# Substitutions in a minibinder against a TIGR03757 family protein

The target is a TIGR03757 family integrating conjugative element protein from Avibacterium, or possibly one domain of it.

Target sequence: MRTLNLIPLLLLISPLSWAAPDIQETQITVYTTENYPIQNANLAHQIYFIDRVEQLETQFSSSLSPNLKQAEKEVRNMMTSENWKQFEREIQEAYVGVTKAWATGIAKIPAIVFENDAHTPTVIYGETDVQRALTRYEQSHVRK

Starting minibinder: MSELRRRIEAEKRWLSGEPAASRRERFRKAVFLQALDEIEERLARGEDEEELAREFDELVAIIDAAYRFFR

Structure prediction before any mutation:
Amino acid sequence: MRTLNLIPLLLLISPLSWAAPDIQETQITVYTTENYPIQNANLAHQIYFIDRVEQLETQFSSSLSPNLKQAEKEVRNMMTSENWKQFEREIQEAYVGVTKAWATGIAKIPAIVFENDAHTPTVIYGETDVQRALTRYEQSHVRK
Amino acid sequence: MSELRRRIEAEKRWLSGEPAASRRERFRKAVFLQALDEIEERLARGEDEEELAREFDELVAIIDAAYRFFR
Repeated sequence: MRTLNLIPLLLLISPLSWAAPDIQETQITVYTTENYPIQNANLAHQIYFIDRVEQLETQFSSSLSPNLKQAEKEVRNMMTSENWKQFEREIQEAYVGVTKAWATGIAKIPAIVFENDAHTPTVIYGETDVQRALTRYEQSHVRK
Repeated sequence: MSELRRRIEAEKRWLSGEPAASRRERFRKAVFLQALDEIEERLARGEDEEELAREFDELVAIIDAAYRFFR
């Protein structure tokens, strides 16, 4: 029995949080592409390369039929291949970043997002240095 | 027809109408249509509807992100 494994991708986005209730903790998430290398990346808790979805889809679609019904059949056949397992893992990870960016309301790339229980998410656009972004964020929120 | 089945059918109808000019776009559409078909089949087999509704909602969020964030 073939099972479409994109459904397990959905389960990676858990509604349950185990995070400590410390309102001083700030989570730093970066949304970028390979065109925007990130400086001081170790300061971020998570970095998503959102161009990865397109790269993976382009790779796996190189031989598909121009006819959509035939392409659907070809994709179903691909889903039984050994190569599909690796693709599935990679595209699951890539879509986590894309769906999170969409849900957060990210309008453009690159974006550095600061999340804290004390306020709505703060987004800094166009900055690639996480240290500079952090300094700007702290100047806005340290006095509270 | 259950409300979930109606929602799945509506999503499939909408998705089927989306342009798919490139191989990548056809691939993406085909993968999502297959995912929707499998939820619909599981619903028809009597699997838990609340669980399937959560899975469907999460899949729709991915589809929305794929078609709107990348536009």

All structures and outcomes here are computed predictions, untested by experiment.

## The nonpolar faces of binder helices 2 and 3

The first variant is A30Y/F32L/Q34L/R68I. In the starting design, the initial running best, binder A30 lies against target E72 and V75, F32 against target Y95, Q34 against target R76 and M79, and R68 against target W102. Predicted affinity is much lower. L32 loses its contact, L34 keeps only M79, I68 just grazes W102, and the binder shifts. Y30 keeps the alanine's partners, but may be too bulky for that spot.

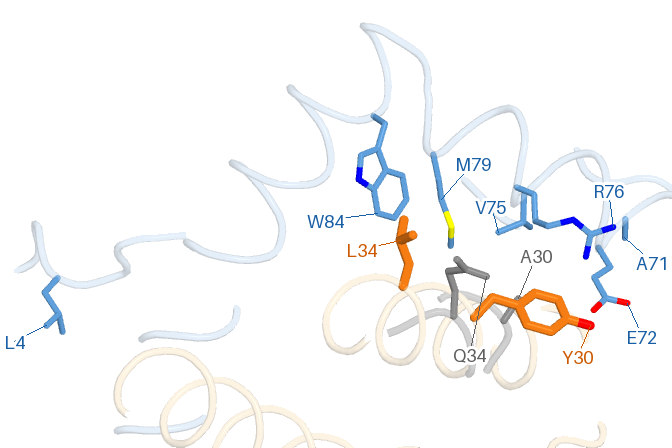
A30Y and Q34L near target E72, V75, R76 and M79, with old side chains gray, new ones orange and target residues blue. The close-ups each come from a single predicted structure, whose polar contacts are dashed; some don't hold up in repeat predictions, and the text doesn't count them.

E55D/E58P/F69G/F70Y alters helix 3 and the tail. Binder E55 and E58 make little or no contact, whereas F69 sits among target I50, A101, W102, I106 and I109, and F70 meets target I50, V53 and V98. The variant is a poorer predicted binder. G69 makes no steady contact, and in a shifted pose Y70 hydrogen-bonds to the backbone of target I106 and A107. Lost nonpolar burial and a helix-disrupting proline are both plausible causes.

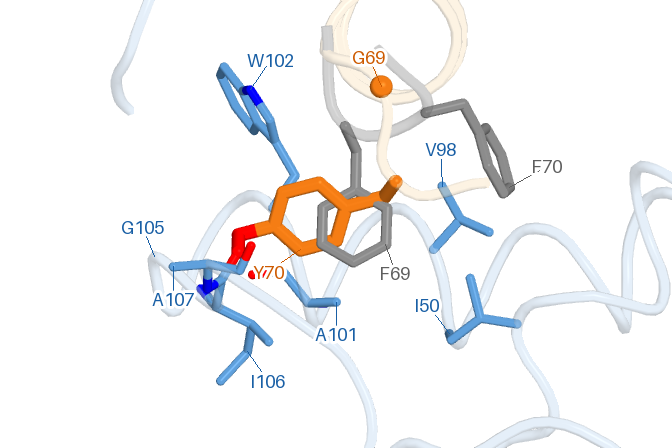
F69G and F70Y near target I50, V98, W102 and I106.

F27Y/E55D pairs the noncontacting E55 with binder F27, which occupies a pocket formed by target E57, F60, S61, L64, V75, M78, W84 and F87. This is predicted to impair binding severely. Y27 no longer reaches M78 or W84, and D55 remains uninvolved, suggesting that the largely nonpolar pocket accommodates a hydroxyl poorly.

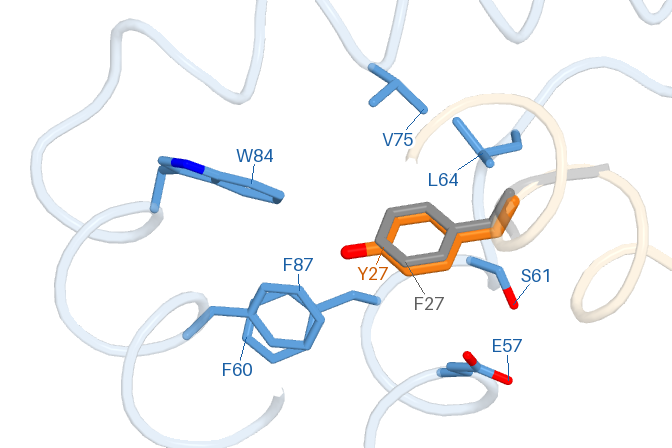
F27Y among target F60, L64, V75, W84 and F87.

In F32L/A65I, the binder residues replaced are F32, on target Y95, and A65, on target V98, T99 and W102. The result is expected to be a weaker binder. L32 again loses Y95. I65 finds no new partners while binder F69 loses target I50 and A101, so the branched side chain may hold helix 3 away.

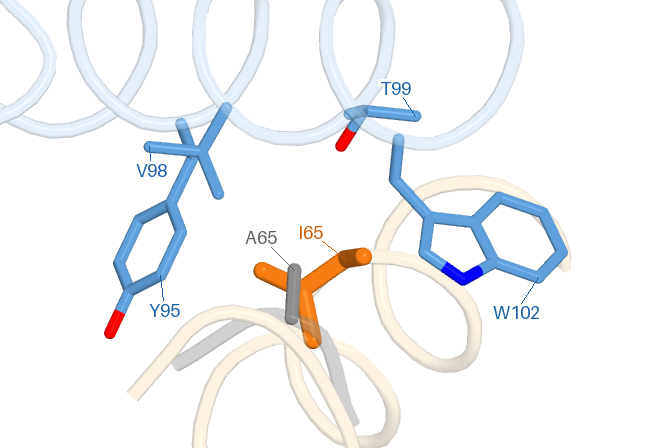
A65I beside target V98, T99 and W102.

F27L/K29N/Q34K/L59V changes the pocket residue, binder K29 on target L68, Q34 on target R76 and M79, and the noncontacting L59. Predicted affinity is lower. L27 misses target L64 and M78, N29 lets go of L68, and the pose moves. K34 forms a salt bridge with target E88, apparently too little to offset a less completely filled pocket.

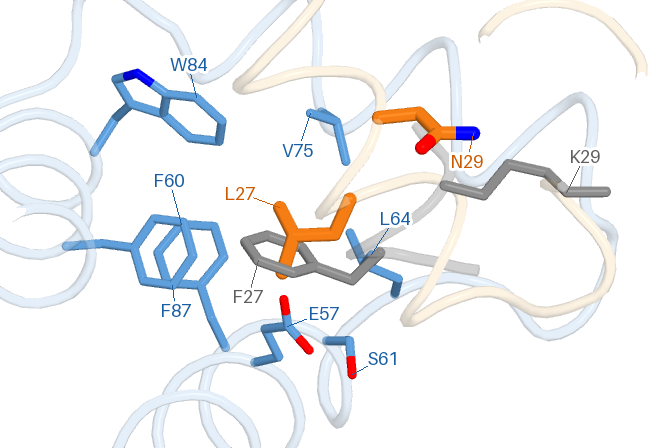
F27L and K29N, with target F60, L64, W84 and F87.

F27D/A30Y/E55S/R68A revisits binder F27 in its pocket, A30 on target E72 and V75, the free E55, and R68 on target W102. It is expected to reduce affinity sharply. No reliable placement of the binder emerges, although burying a carboxylate in that pocket would probably be costly.

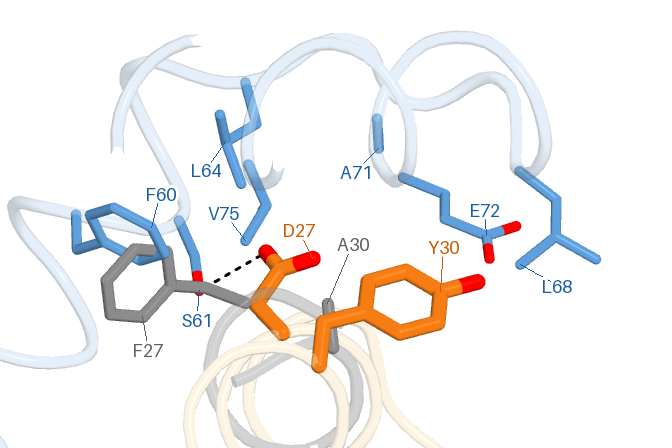
F27D and A30Y near target F60, L64, E72 and V75.

## The polar edge around target E54 and E57

R23V/R24E/E58F replaces binder R23, which hydrogen-bonds to the backbone of target S62, R24, which touches target E54 and forms a salt bridge with E57, and the peripheral E58. The variant is a far poorer predicted binder. Its position on the target is uncertain, but placing E24 beside two target glutamates plausibly causes repulsion.

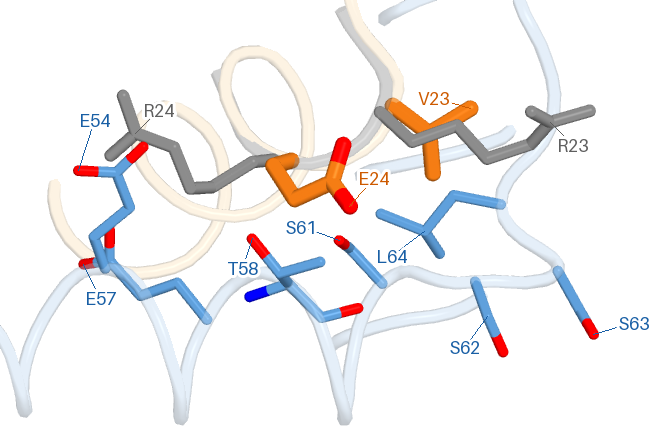
R23V and R24E, with the variant laid onto the earlier pose near target E54, E57 and S62.

R24L/V31I changes the same R24 together with binder V31, which rests on target M79 and W84. Predicted affinity falls steeply. L24 touches target E54, E57 and T58 but cannot form a salt bridge, and I31 keeps only W84. The lost charge pair may matter in this background, though binder R28 now bridges to E57, so the contacts explain the drop only partly.

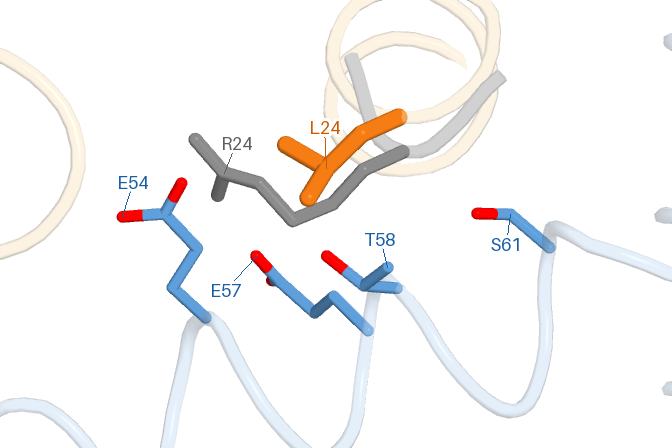
R24L beside target E54, E57, T58 and S61.

R23K/R24K/Q34V/A35E changes both arginines at this edge, Q34 on target R76 and M79, and the noncontacting A35. It is predicted to improve binding and becomes the running best. K23 retains the hydrogen bond to target S62, K24 pairs with target E54, and binder R28 bridges to both E54 and E57. V34 adds target E72, while E35 only brushes M79. Better charge pairing is a likely contributor, though no substitution is tested alone.

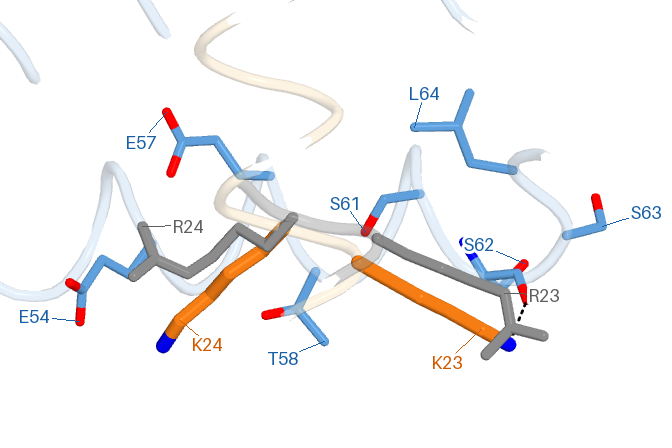
R23K and R24K near target E54, E57, S61 and S62.

K24L/V31I/E35A/F69R acts on binder K24, paired with target E54, V31 on target V75, the marginal E35, and F69, now on target A101 and I106. Predicted affinity is about the same. L24 loses the salt bridge, I31 adds target W84 and F87, A35 meets target L4, and the backbone of R69 hydrogen-bonds to target W102. Gains may balance losses, and R24L/V31I's poor showing evidently does not make a charge at 24 essential.

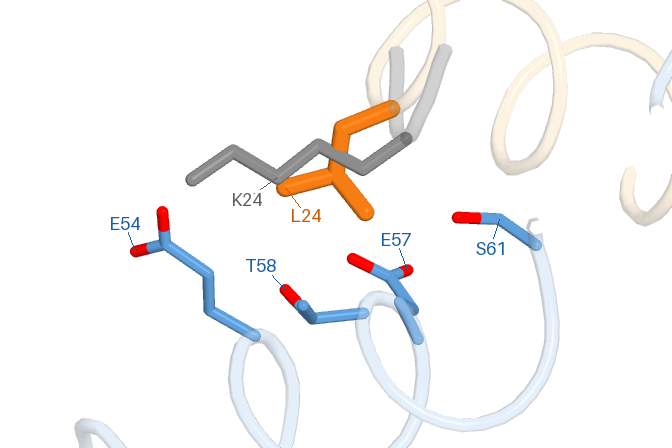
K24L beside target E54, E57 and T58.

K24R/V34I/D37S/I62V involves K24 again, V34 on target E72, R76 and M79, D37, which pairs with target R76 but lies near the like-charged E72, and I62 on target I7 and Y95. Predicted binding is essentially unchanged. R24 bridges to both target E54 and E57, but binder R28 loses its bridge to E54. I34 adds target V75, V62 loses I7, and S37 sheds an attraction along with a repulsion, so these exchanges may cancel.

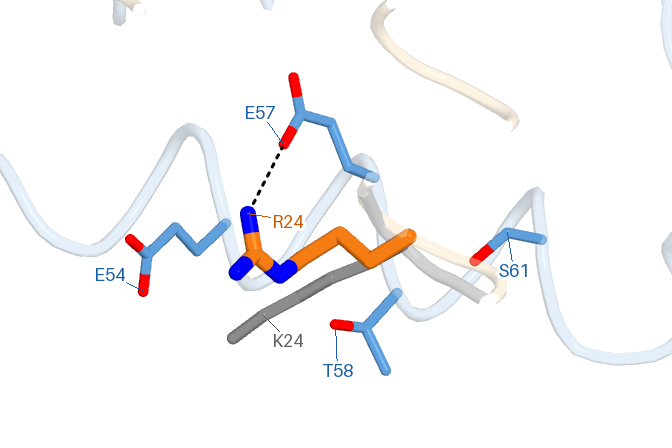
K24R beside target E54 and E57.

## The pocket and its flanking surfaces

E35L/D37S/I62V starts from E35 brushing target M79, D37 between target E72 and R76, and I62 on target I7 and Y95. It is expected to leave affinity much as it was. L35 reaches target L4 and L6, V62 meets target L9, Y95 and T99, and S37 gives up the salt bridge. The added nonpolar contact seems to bring no net benefit here.

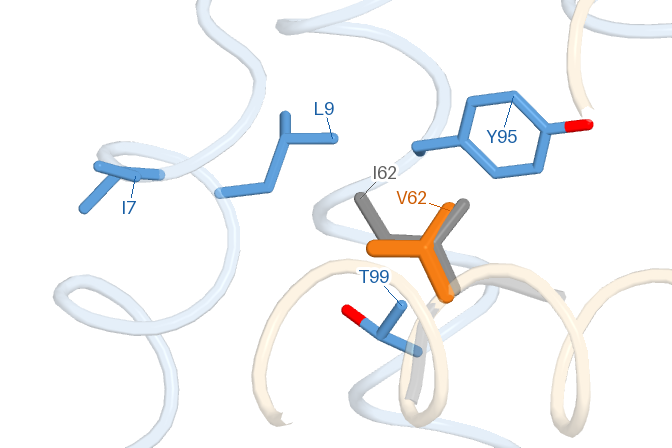
I62V near target I7, L9, Y95 and T99.

F27W/R28K/D37N/E58L alters the pocket residue, R28 with its bridges to target E54 and E57, D37 with its bridge to target R76, and the peripheral E58. The variant is expected to be a much weaker binder. W27 gains target M78 but loses V75 and F87, K28 and N37 form no salt bridges, and L58 meets target L11 and S14. An ill-fitting indole and lost charge pairs could each contribute.

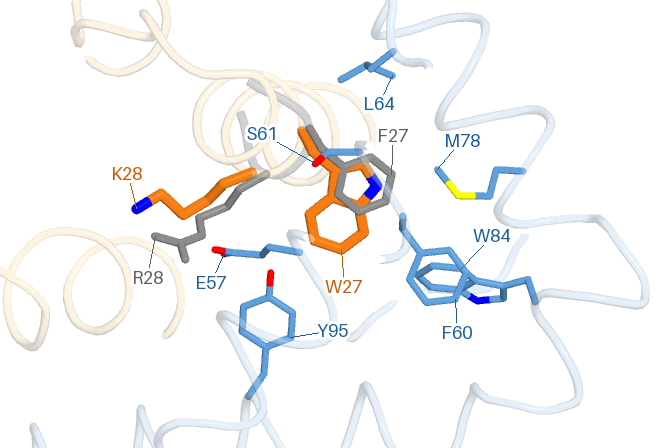
F27W and R28K near target E57, F60, M78 and W84.

R26Q/D64K replaces binder R26, which lies along target L64, S65 and P66 and hydrogen-bonds to the S65 backbone, and D64, which grazes target W102. Predicted affinity is higher, and this becomes the running best. Q26 bonds to the backbone of both S65 and P66 and touches target L68 and A71, while binder K23 moves its hydrogen bond to target L64. K64 still only grazes W102, so the amide's fit to the target loop is the likelier explanation.

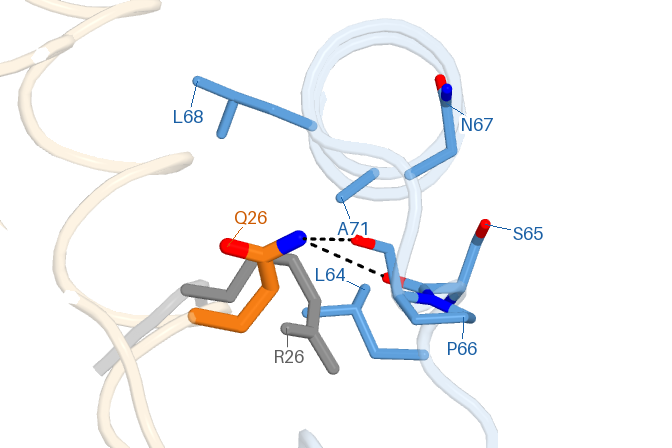
R26Q against the target loop from L64 to N67, with L68 and A71.

F27R/A66S changes the pocket phenylalanine and binder A66, which touches target Y95. It is predicted to impair binding greatly. S66 keeps its partner, but R27 abandons the pocket's aromatic residues and hydrogen-bonds to the backbone of target S61, while binder K23 loses its contacts nearby. The charged group probably cannot tolerate burial.

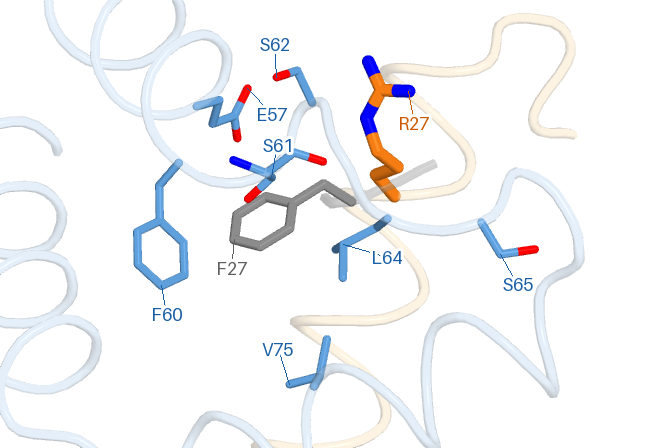
R27 replacing F27 near target F60, S61, S62 and L64.

K29R/E35L/I62V changes binder K29 on target L68, E35, now hydrogen-bonded to the backbone of target L4, and I62, now on target L6 and Y95. This is expected to enhance affinity and becomes the running best. R29 and L35 stay on L68 and L4, and V62 meets target I7, Y95 and T99. Binder A65 regains T99 and R68 hydrogen-bonds to the backbone of target I106, so helix 3 may sit better. Because E35L/I62V brought no predicted gain alongside D37S, the benefit may depend on K29R, on keeping D37, or on the new background.

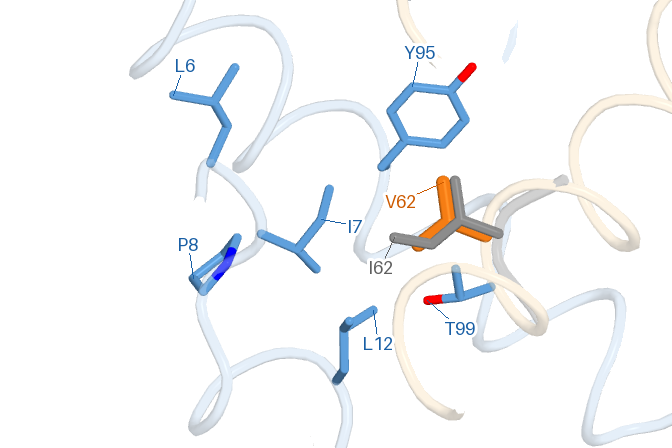
I62V near target L6, I7, Y95 and T99.

R28K/R29K/L33A/R68Y replaces R28, bridging target E54 and E57, R29 on target L68, L33 on target L68 and E72, and R68, touching target W102 and I106. Predicted affinity is far lower. K28 bridges only to E57, K29 and A33 lose contact, and Y68 keeps W102 without the bond to I106. Several small losses probably add up.

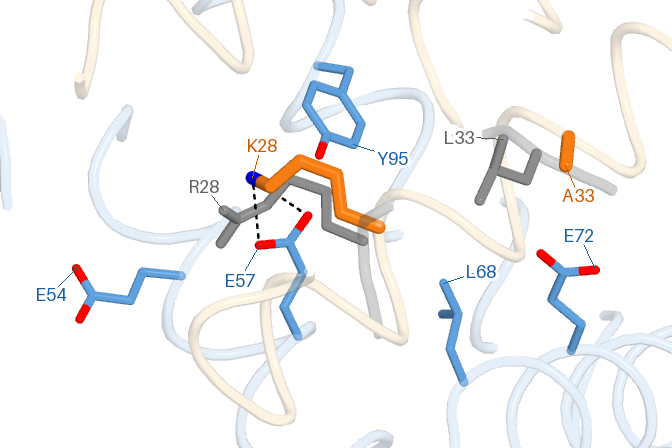
R28K and L33A near target E54, E57, L68 and E72.

V62L/K64D/F69R changes V62 on target I7, Y95 and T99, K64, now on target W102, and F69 in its nonpolar patch around W102. The outcome is a much poorer predicted binder. L62 touches only target Q92, and D64 and R69 make no steady contact, suggesting that helix 3 has lost its seat. F69R appeared earlier in a variant with no predicted loss, so it cannot simply take the blame.

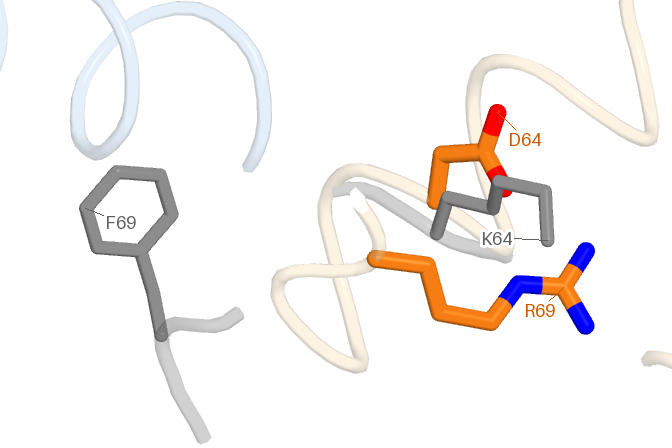
F69R and K64D, with the old binder laid onto the new pose and no target residue close enough to draw.

## What the target wants from a binder

The best design overall differs from the start by R23K/R24K/R26Q/K29R/Q34V/A35L/I62V/D64K. It is expected to be a much stronger binder, and its interface is modelled with confidence.

Final sequence: MSELRRRIEAEKRWLSGEPAASKKEQFRRAVFLVLLDEIEERLARGEDEEELAREFDELVAVIKAAYRFFR

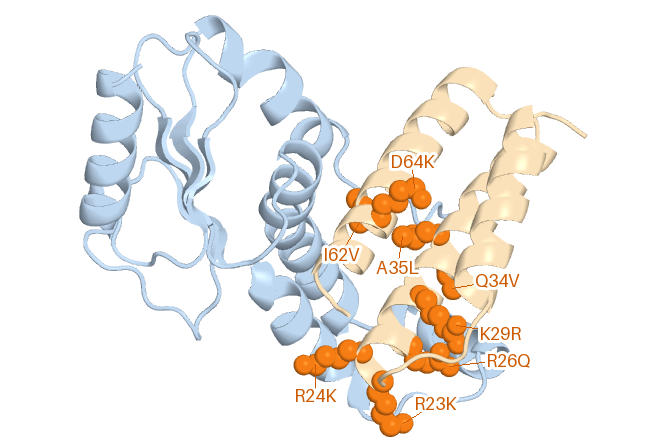
The final complex, with the target pale blue, the binder pale orange and side chains that differ from the start as orange spheres.

The predictions favor phenylalanine at binder position 27, in the pocket lined by target F60, L64, V75, M78, W84 and F87. Every variant with a smaller, larger, hydroxylated or charged replacement fares worse, though each carries other substitutions. They also favor a second nonpolar surface, with V62, A65, F69 and F70 against the target region around I50, Y95, V98 and W102, although F69 is replaceable in one background.

Around these anchors, the predictions favor R28 facing target E54 and E57, K23 and Q26 bonding to the backbone of target residues 64 to 66, and R68 reaching target I106. R29 and L33 cover target L68, and V34 meets target M79. Position 24 is more permissive, accepting lysine, arginine or, in one setting, leucine. The changes to avoid are an acid at 24, bulk at 30 or 65, and shortening F32 or R28, all seen only in combinations with lower predicted affinity.